# Reshaping a minibinder against an XRE-family transcriptional regulator

The surface covered by the starting binder lay mainly on the target's C-terminal helices and the loop leading into them, where aromatic and aliphatic side chains sat among charged ones. The target was a *Pseudobutyrivibrio* transcriptional regulator containing an XRE-family helix-turn-helix domain, and the binder was a three-helix protein of 64 residues. All structures and outcomes below were predicted by computation and remain unverified by experiment.

Target sequence: MDTLMTGKDFIARLDELLNERCMSDSDIHKKVKLSSGTISKMRSNGSDPTFRTIQLVCIALGVSLSEFFDTNKKPQNGDYFSEYELELVALSRKANPEQKGRLQAYAEGLVGN

Starting binder: SMSPRTAGNLALIIIAEVIKSPRGPPEARRALRSLDKIERHYRRHGLPPPTRRLRRLREQARAA

Predicted complex (target, then binder):
């Protein structure tokens, strides 16, 4: 009987999007005015988010409300970043100008033309 | 063995890091083209593009 979205469903979608973006809860709090305990409280007790919380989370993630709640697209198994891919993101953050040029070419190759 | 979803997400994160270091107009134009390619990749594979994030990244690339 799962006709209503719960706070746990919200957190599951949030975790999905955070993983896709290599973001943590603290990255959300850095980007928007959201109490630092709000997300952790929902994780622990499954409480429902306010509409304001949903909007702020979407702003921090850079997604629309429709993107956040898109039920027509399901995550595939293995669609989270591997340890290697997380390390590559970390290296991208420290790259010098020459390395950034190479990383940009790599990124373009991942998605084709 | 990388899925289209993971490829798009990884490419987007790499480009987001690249444009944090302003390099001037030629690099800005390249970054904008890369963001367009990434958006097309999402759409080609039936994946929801992160519209707000793409808009923000395009703004950042233009400001460089």
């Amino acid at each position: 009987m799962d006709t209503l979205m719960t706070g746990k469903d919200f957190i599951a979608r949030l975790d999905e999007l955070l993983n896709e973006r290599c973001m943590s809860d603290s990255d959300i709090h850095k980007k928007v005015k959201l109490s630092s305990g709000t997300i952790s409280k929902m994780r622990s007790n499954g409480s429902d988010p306010t509409f304001r919380t949903i909007q702020l989370v979407c702003i921090a993630l850079g997604v629309s409300l429709s993107e956040f709640f898109d039920t027509n697209k399901k995550p595939q198994n293995g669609d989270y970043f591997s340890e290697y891919e997380l390390e590559l993101v970390a290296l991208s953050r420290k790259a010098n100008p020459e390395q950034k040029g190479r990383l940009q070419a790599y990124a373009e190759g991942l998605v084709g033309n | 063995s990388m899925s289209p979803r993971t490829a798009g997400n990884l490419a987007l994160i790499i480009i987001a890091e690249v444009i944090k270091s302003p390099r001037g107009p030629p690099e800005a134009r390249r970054a904008l083209r890369s963001l367009d390619k990434i958006e097309r990749h999402y759409r080609r594979h039936g994946l929801p593009p992160p519209t707000r994030r793409l808009r923000r990244l395009r703004e950042q690339a233009r400001a460089a």

Each variant was built from, and compared with, the best design so far, called the parent. All replacements were in the binder.

## Variant 1: Ile13Ala, Glu17Gly, His41Phe

Together, Ile13Ala, Glu17Gly and His41Phe were predicted to bind far better, and this variant became the parent. In helix 1, Ile13 had packed against target Arg21, Cys22, Phe81 and Val89, while Glu17 formed a salt bridge with target Arg93. With both side chains trimmed, the binder shifted: Ala13 met target Phe81, Glu85 and Leu88, Gly17 only grazed the surface, and binder Leu10 and Ile14 reached target Leu88. In helix 2, Phe41 covered target Val111 as histidine had. Removing bulk probably let helix 1 settle onto a hydrophobic patch, although no single replacement could take the credit.

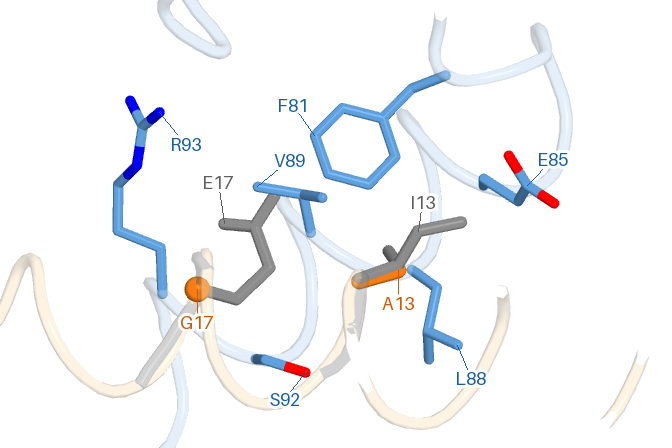
Ile13Ala and Glu17Gly near target Phe81, Leu88 and Arg93, with the old binder laid onto the new pose, old side chains gray, new ones orange and target residues blue. Only one of the repeated predictions is pictured each time, with dashes for its possible hydrogen bonds; the text follows the consensus of the predictions, so the two can differ.

## Variant 2: Leu12His, Arg52His

The pair Leu12His and Arg52His left predicted binding about unchanged, so the parent was kept. His12 lay against target Phe81 just as leucine had. In helix 3, Arg52 had formed a salt bridge with target Glu20; His52 made a hydrogen bond there and still touched target Asp79. That salt bridge appeared dispensable.

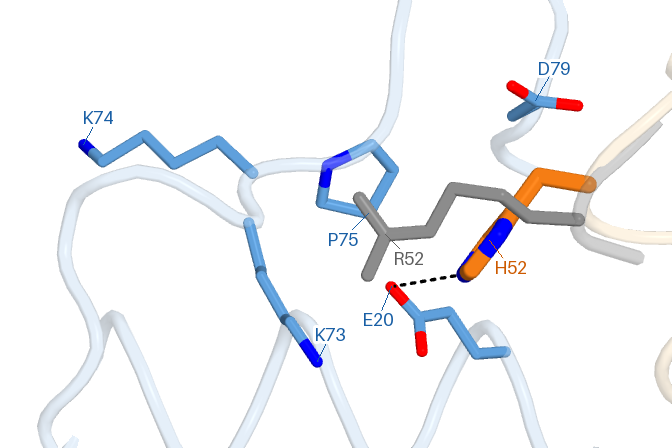
Arg52His beside target Glu20, Pro75 and Asp79.

## Variant 3: Leu10Glu, Arg53Tyr

The calculation strongly disfavored Leu10Glu with Arg53Tyr, and no reliable binding arrangement emerged. In the parent, Leu10 rested on target Leu88, and Arg53 in helix 3 lay along target Asp79, Tyr80 and Phe81. Burying a carboxylate against leucine would be costly, but the rigid tyrosine ring may also have fitted poorly.

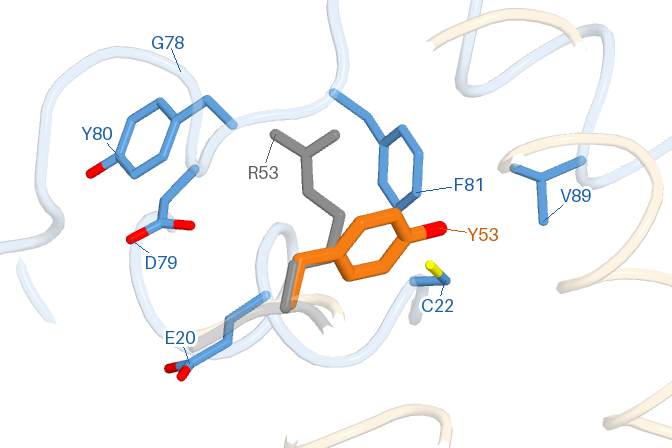
Arg53Tyr laid onto the parent's pose, near target Asp79, Tyr80 and Phe81.

## Variant 4: Met2Ile, Ala13Val, Ile14Leu

A variant carrying Met2Ile, Ala13Val and Ile14Leu was predicted to bind far worse. Val13 kept alanine's neighbours, but Leu14 lost target Leu88 and Leu103, retaining only Tyr106 and Ala107. Binder Leu10 also left target Leu88, and Ile2, near the N-terminus, scarcely reached target Leu110. All three replacements preserved hydrophobic character, suggesting that side-chain shape mattered here too.

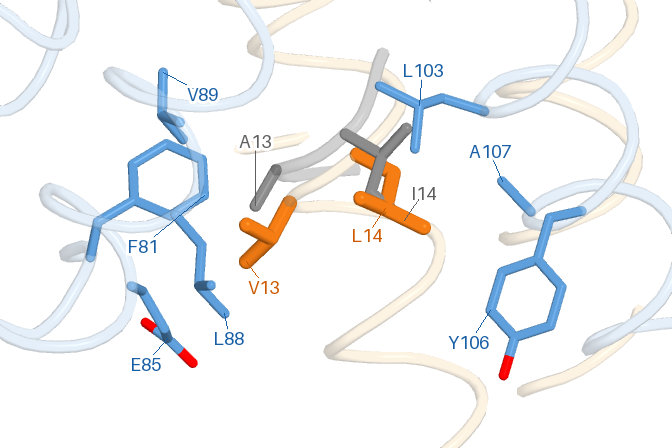
Ile14Leu and Ala13Val among target Phe81, Leu88, Leu103 and Tyr106.

## Variant 5: Lys20Ala, Arg30Tyr

Lys20Ala combined with Arg30Tyr was disfavored by the calculation. At the end of helix 1, alanine removed a positive charge from beside target Arg93 while preserving the contact. In helix 2, however, Tyr30 gave up arginine's salt bridge to target Glu108 and only brushed Gln104. Losing both interactions may have outweighed any relief of repulsion.

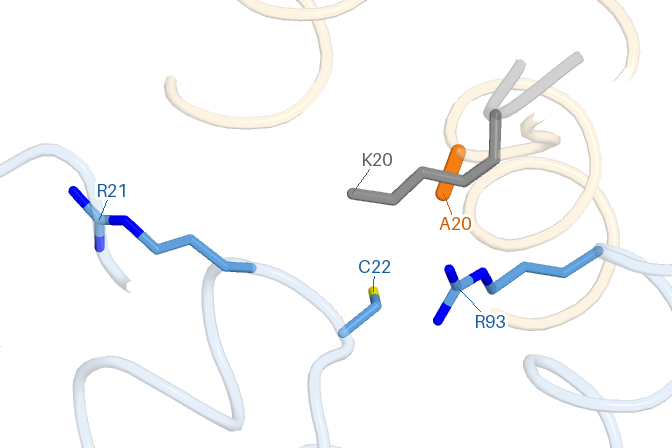
Lys20Ala with target Arg21, Cys22 and Arg93.

## Variant 6: Ala7Pro, Lys37Thr

With Ala7Pro and Lys37Thr, predicted binding was far worse, and the binder could not be placed with confidence. Ala7 had only skimmed target Leu110 and Val111, and Lys37 had been similarly peripheral near target Glu108, so lost contacts explained little. Proline may have distorted helix 1, and β-branched threonine is a poor helix former.

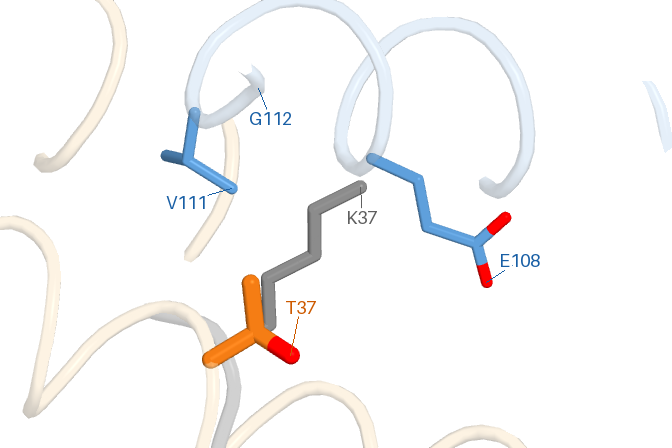
Lys37Thr laid onto the parent's pose, near target Glu108, Val111 and Gly112.

## Variant 7: Leu12Glu, Arg23Tyr, Arg56Gln

The combination of Leu12Glu, Arg23Tyr and Arg56Gln was heavily disfavored by the calculation and gave no dependable complex. Leu12 had covered target Phe81, the loop residue Arg23 had hardly met target Lys100, and Arg56 in helix 3 had hydrogen-bonded to the backbone of target Leu61. Since histidine had been tolerated at position 12, a negative charge against the phenyl ring was one plausible cause.

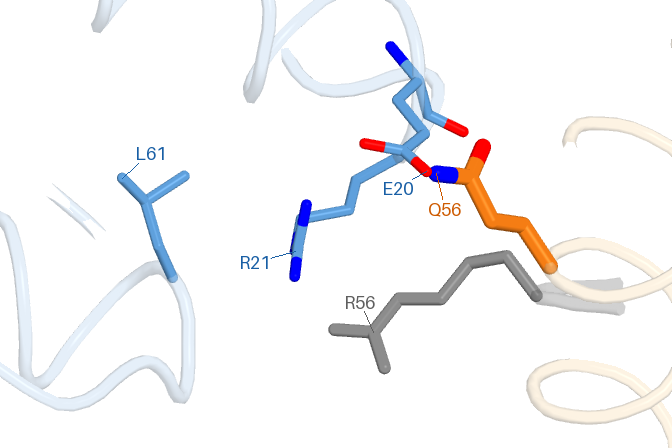
Arg56Gln laid onto the parent's pose, near target Glu20, Arg21 and Leu61.

## Variant 8: Arg30Lys, Ile38Phe, Arg53Lys

Arg30Lys, Ile38Phe and Arg53Lys were neither favored nor disfavored as a set, and the parent stayed. Lys30 lost the salt bridge to target Glu108 but held on to Gln104. Lys53 preserved arginine's hydrogen bond to the backbone of target Gly78. In helix 2, Phe38 extended beyond target Val111 to Ala107 and Glu108, while helix 1 lost contacts with target Ala107 and Leu110. Gains and losses may have cancelled.

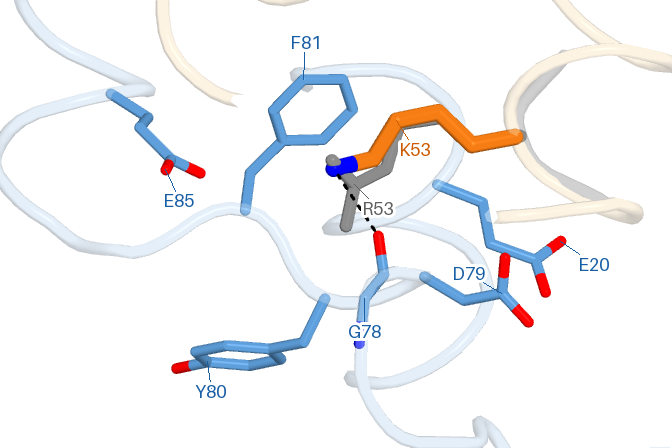
Arg53Lys beside target Gly78, Asp79 and Phe81.

## Variant 9: Leu10Met, Ile15Val, Pro50Ser

Predicted binding hardly moved with Leu10Met, Ile15Val and Pro50Ser, which were not retained. Met10 kept target Leu88 and added Tyr84, whereas the shorter Val15 withdrew from target Gln104 and Ala107. In the loop before helix 3, Ser50 hydrogen-bonded to target Asp79, where proline had simply packed. Position 10 seemed able to accept another flexible hydrophobic residue.

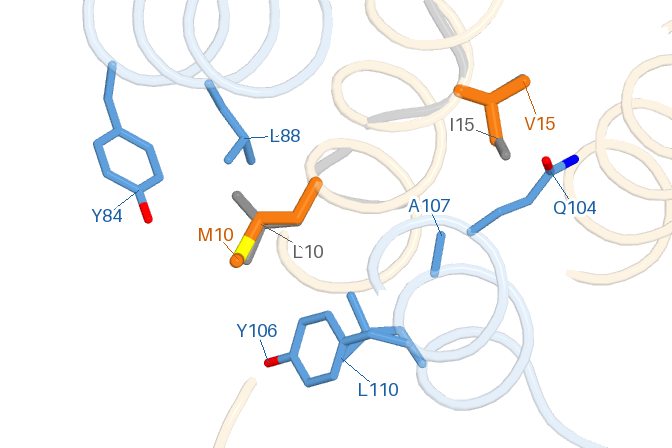
Leu10Met and Ile15Val near target Tyr84, Leu88, Gln104 and Ala107.

## Variant 10: Arg53Leu

The single replacement Arg53Leu was predicted to bind better and became the parent. Arginine had hydrogen-bonded to the backbone of target Gly78 and lain along Asp79, Tyr80 and Phe81. Leucine gave up that bond and packed against target Glu20, Asp79 and Phe81. Despite the acidic neighbours, a compact aliphatic group apparently suited the site, perhaps because it covered the phenyl ring without the cost of stripping water from a charge.

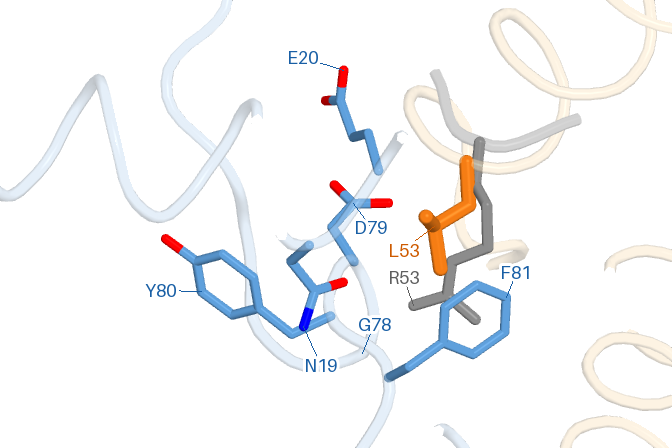
Arg53Leu among target Glu20, Gly78, Asp79 and Phe81.

## Variant 11: Ala13His, Leu53His

Introducing Ala13His and Leu53His gave a variant predicted to bind worse. His13 left target Glu85 and Leu88 for Arg21, Cys22 and Val89, much where the original isoleucine had been, and His53 found no lasting partner. The binder shifted, and its Leu10 came away from target Leu88. Bulk at position 13 probably displaced helix 1, although the loss of Leu53 could also have contributed.

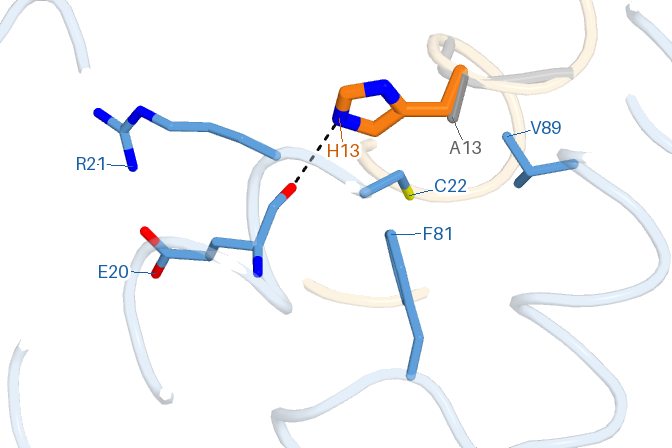
Ala13His near target Arg21, Cys22 and Phe81, with the old binder laid onto the new pose.

## Variant 12: Lys20Ser, Lys37Ser, Thr51Lys

The calculation rated Lys20Ser, Lys37Ser and Thr51Lys about level with the parent, which was kept. Ser20 still touched target Arg93, without lysine's repulsion or its hydrogen bond to the backbone of target Arg21. Ser37 lost a hydrogen bond to target Asn113, and Lys51 in helix 3 lost threonine's backbone bond to target Asp79. None of these polar contacts appeared essential.

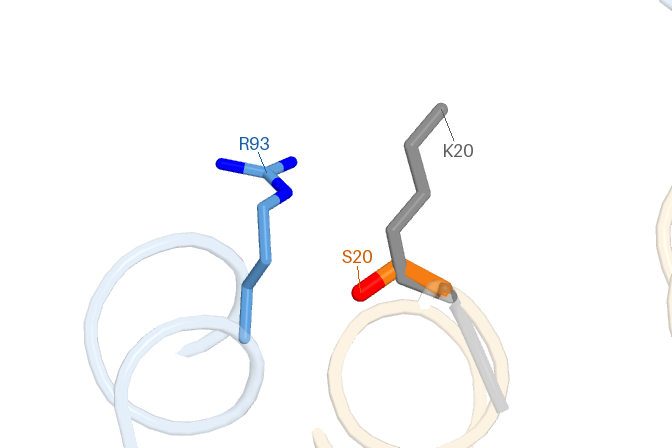
Lys20Ser beside target Arg93, with the old binder laid onto the new pose.

## Variant 13: Gly17Glu, Leu53Arg

Restoring two starting residues, through Gly17Glu and Leu53Arg, was strongly disfavored by the calculation. Glu17 regained its salt bridge to target Arg93, but the binder shifted, parting its Leu10 from target Leu88 and its Leu12 from target Phe81. Arg53 ended up beside the like-charged target Arg21. Arginine had been present in variant 1 without this arrangement, so Glu17 was the likely cause of the shift: its salt bridge apparently came at the expense of packing.

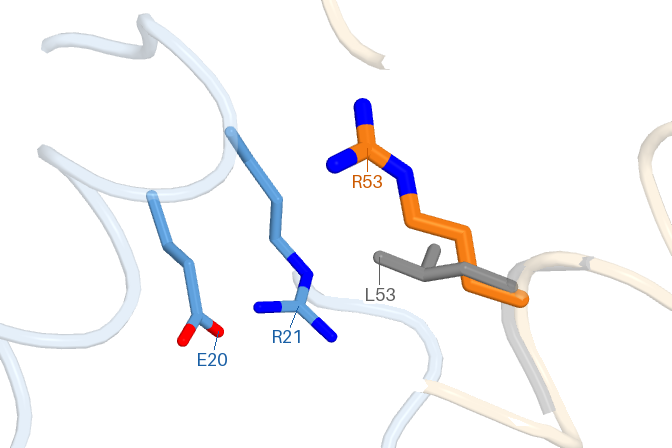
Leu53Arg near target Glu20 and Arg21, with the old binder laid onto the new pose.

## Variant 14: Lys20Ala, Ala31Ser, Leu53Met

Lys20Ala, Ala31Ser and Leu53Met were predicted to bind about as well as the parent and were not carried forward. Ala20 again kept contact with target Arg93, and Ser31 in helix 2 remained as marginal to target Gln104 as alanine had been. Met53 exchanged target Glu20 for Tyr80 while keeping Asp79 and Phe81, consistent with a preference for nonpolar chains there.

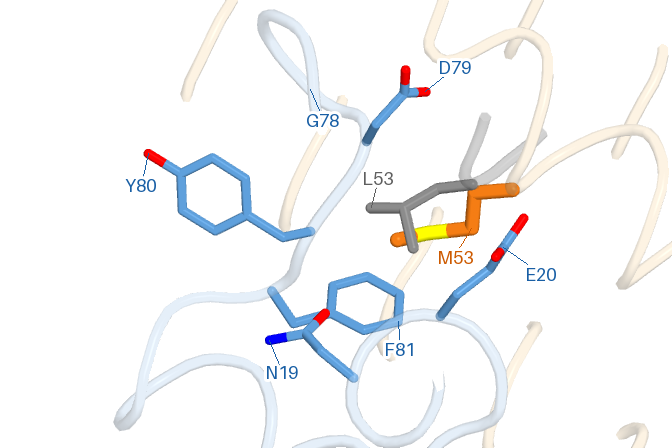
Leu53Met beside target Asp79, Tyr80 and Phe81.

## Variant 15: Phe41His, Leu53Arg

The variant with Phe41His and Leu53Arg was predicted to bind worse. His41 still covered target Val111. Arg53 formed a salt bridge with target Asp79 and hydrogen bonds to the backbone of target Gly78 and Tyr80, yet these brought no net benefit. Undoing Arg53Leu could have accounted for the decline by itself, leaving the value of Phe41 uncertain.

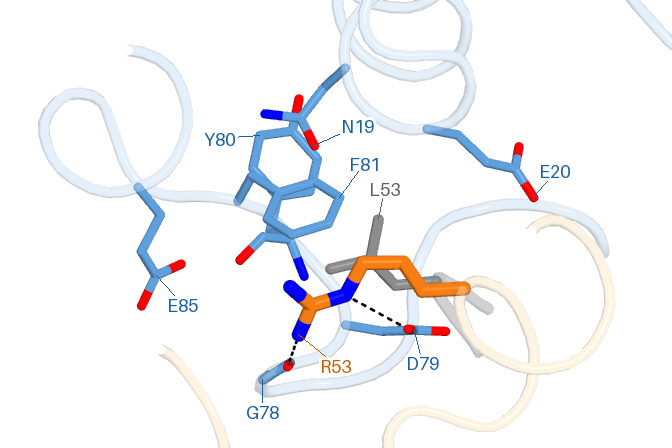
Leu53Arg among target Gly78, Asp79, Tyr80 and Phe81.

## Variant 16: Val18Pro, Phe41Trp, Arg52Leu

The calculation disfavored Val18Pro, Phe41Trp and Arg52Leu together. Pro18 added target Ser92 and Leu103 to valine's contact with Lys100, while the larger Trp41 reached nothing beyond target Val111. Leu52 stayed on target Asp79 but lost the salt bridge to Glu20. Binder Leu10 once more left target Leu88, possibly because proline disturbed helix 1.

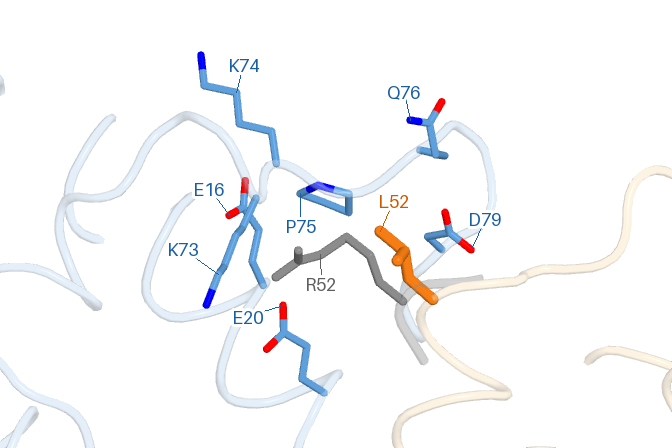
Arg52Leu near target Glu20, Pro75 and Asp79.

## Variant 17: Lys20Ala, Arg52Pro

Lys20Ala paired with Arg52Pro was predicted to bind better, and both were carried forward. Ala20 removed the like charge beside target Arg93. Arg52 had bridged to target Glu20 but also lain near target Arg13; Pro52 instead packed against target Glu16 and Pro75. Binder Pro50 gained target Tyr80, and binder Arg56 hydrogen-bonded to target Asn77 and the backbone of Pro75. Proline is readily accommodated in a helix's first turn and may have helped position helix 3. Lys20Ala had brought no gain in earlier combinations, which pointed toward Pro52 without isolating it.

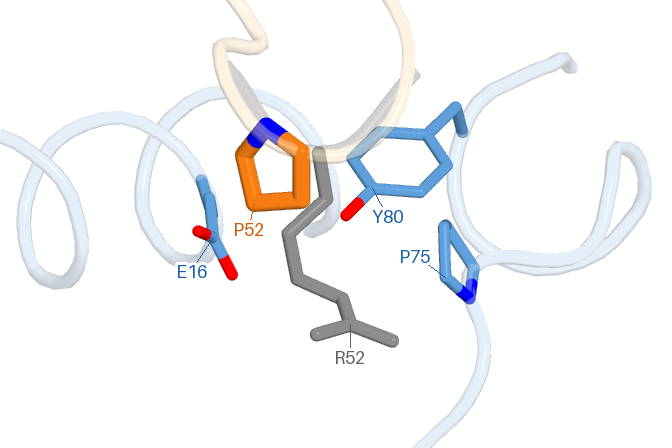
Arg52Pro near target Glu16, Pro75 and Tyr80, with the old binder laid onto the new pose.

## The resulting design

Variant 17 was the best overall, with a confidently modelled interface, and was predicted to bind far better than the starting binder. It carried Ile13Ala, Glu17Gly, Lys20Ala, His41Phe, Arg52Pro and Arg53Leu.

Final binder: SMSPRTAGNLALAIIAGVIASPRGPPEARRALRSLDKIERFYRRHGLPPPTPLLRRLREQARAA

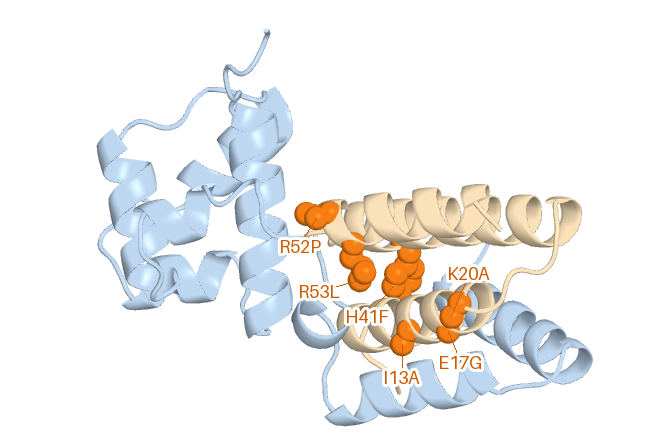
The final complex, with the target pale blue, the binder pale orange and side chains differing from the start shown as orange spheres.

## What the target asked of a binder

The predictions favored helix 1 lying close against a hydrophobic surface. That meant leucine or methionine at binder position 10 against target Tyr84 and Leu88, isoleucine at 14 against target Leu88, Leu103 and Tyr106, and an uncharged residue at 12 over target Phe81. Small residues, Ala13 and Gly17, appeared to make room for this packing.

In helix 2, the preferred design kept Arg30 and Ser34 as polar partners for target Gln104 and Glu108, with hydrophobic residues at 38 and 41 over target Val111. In helix 3, the calculation favored leucine at 53 beside target Phe81, tolerated methionine, and favored Pro52 in combination with Ala20.

Disfavored variants carried larger residues at 13 or 17, glutamate at 10 or 12, proline within helix 1, or a ring at 53, though always alongside other replacements. Every variant that visibly separated binder Leu10 from target Leu88 was predicted to bind worse, and an added salt bridge did not make up for the lost packing.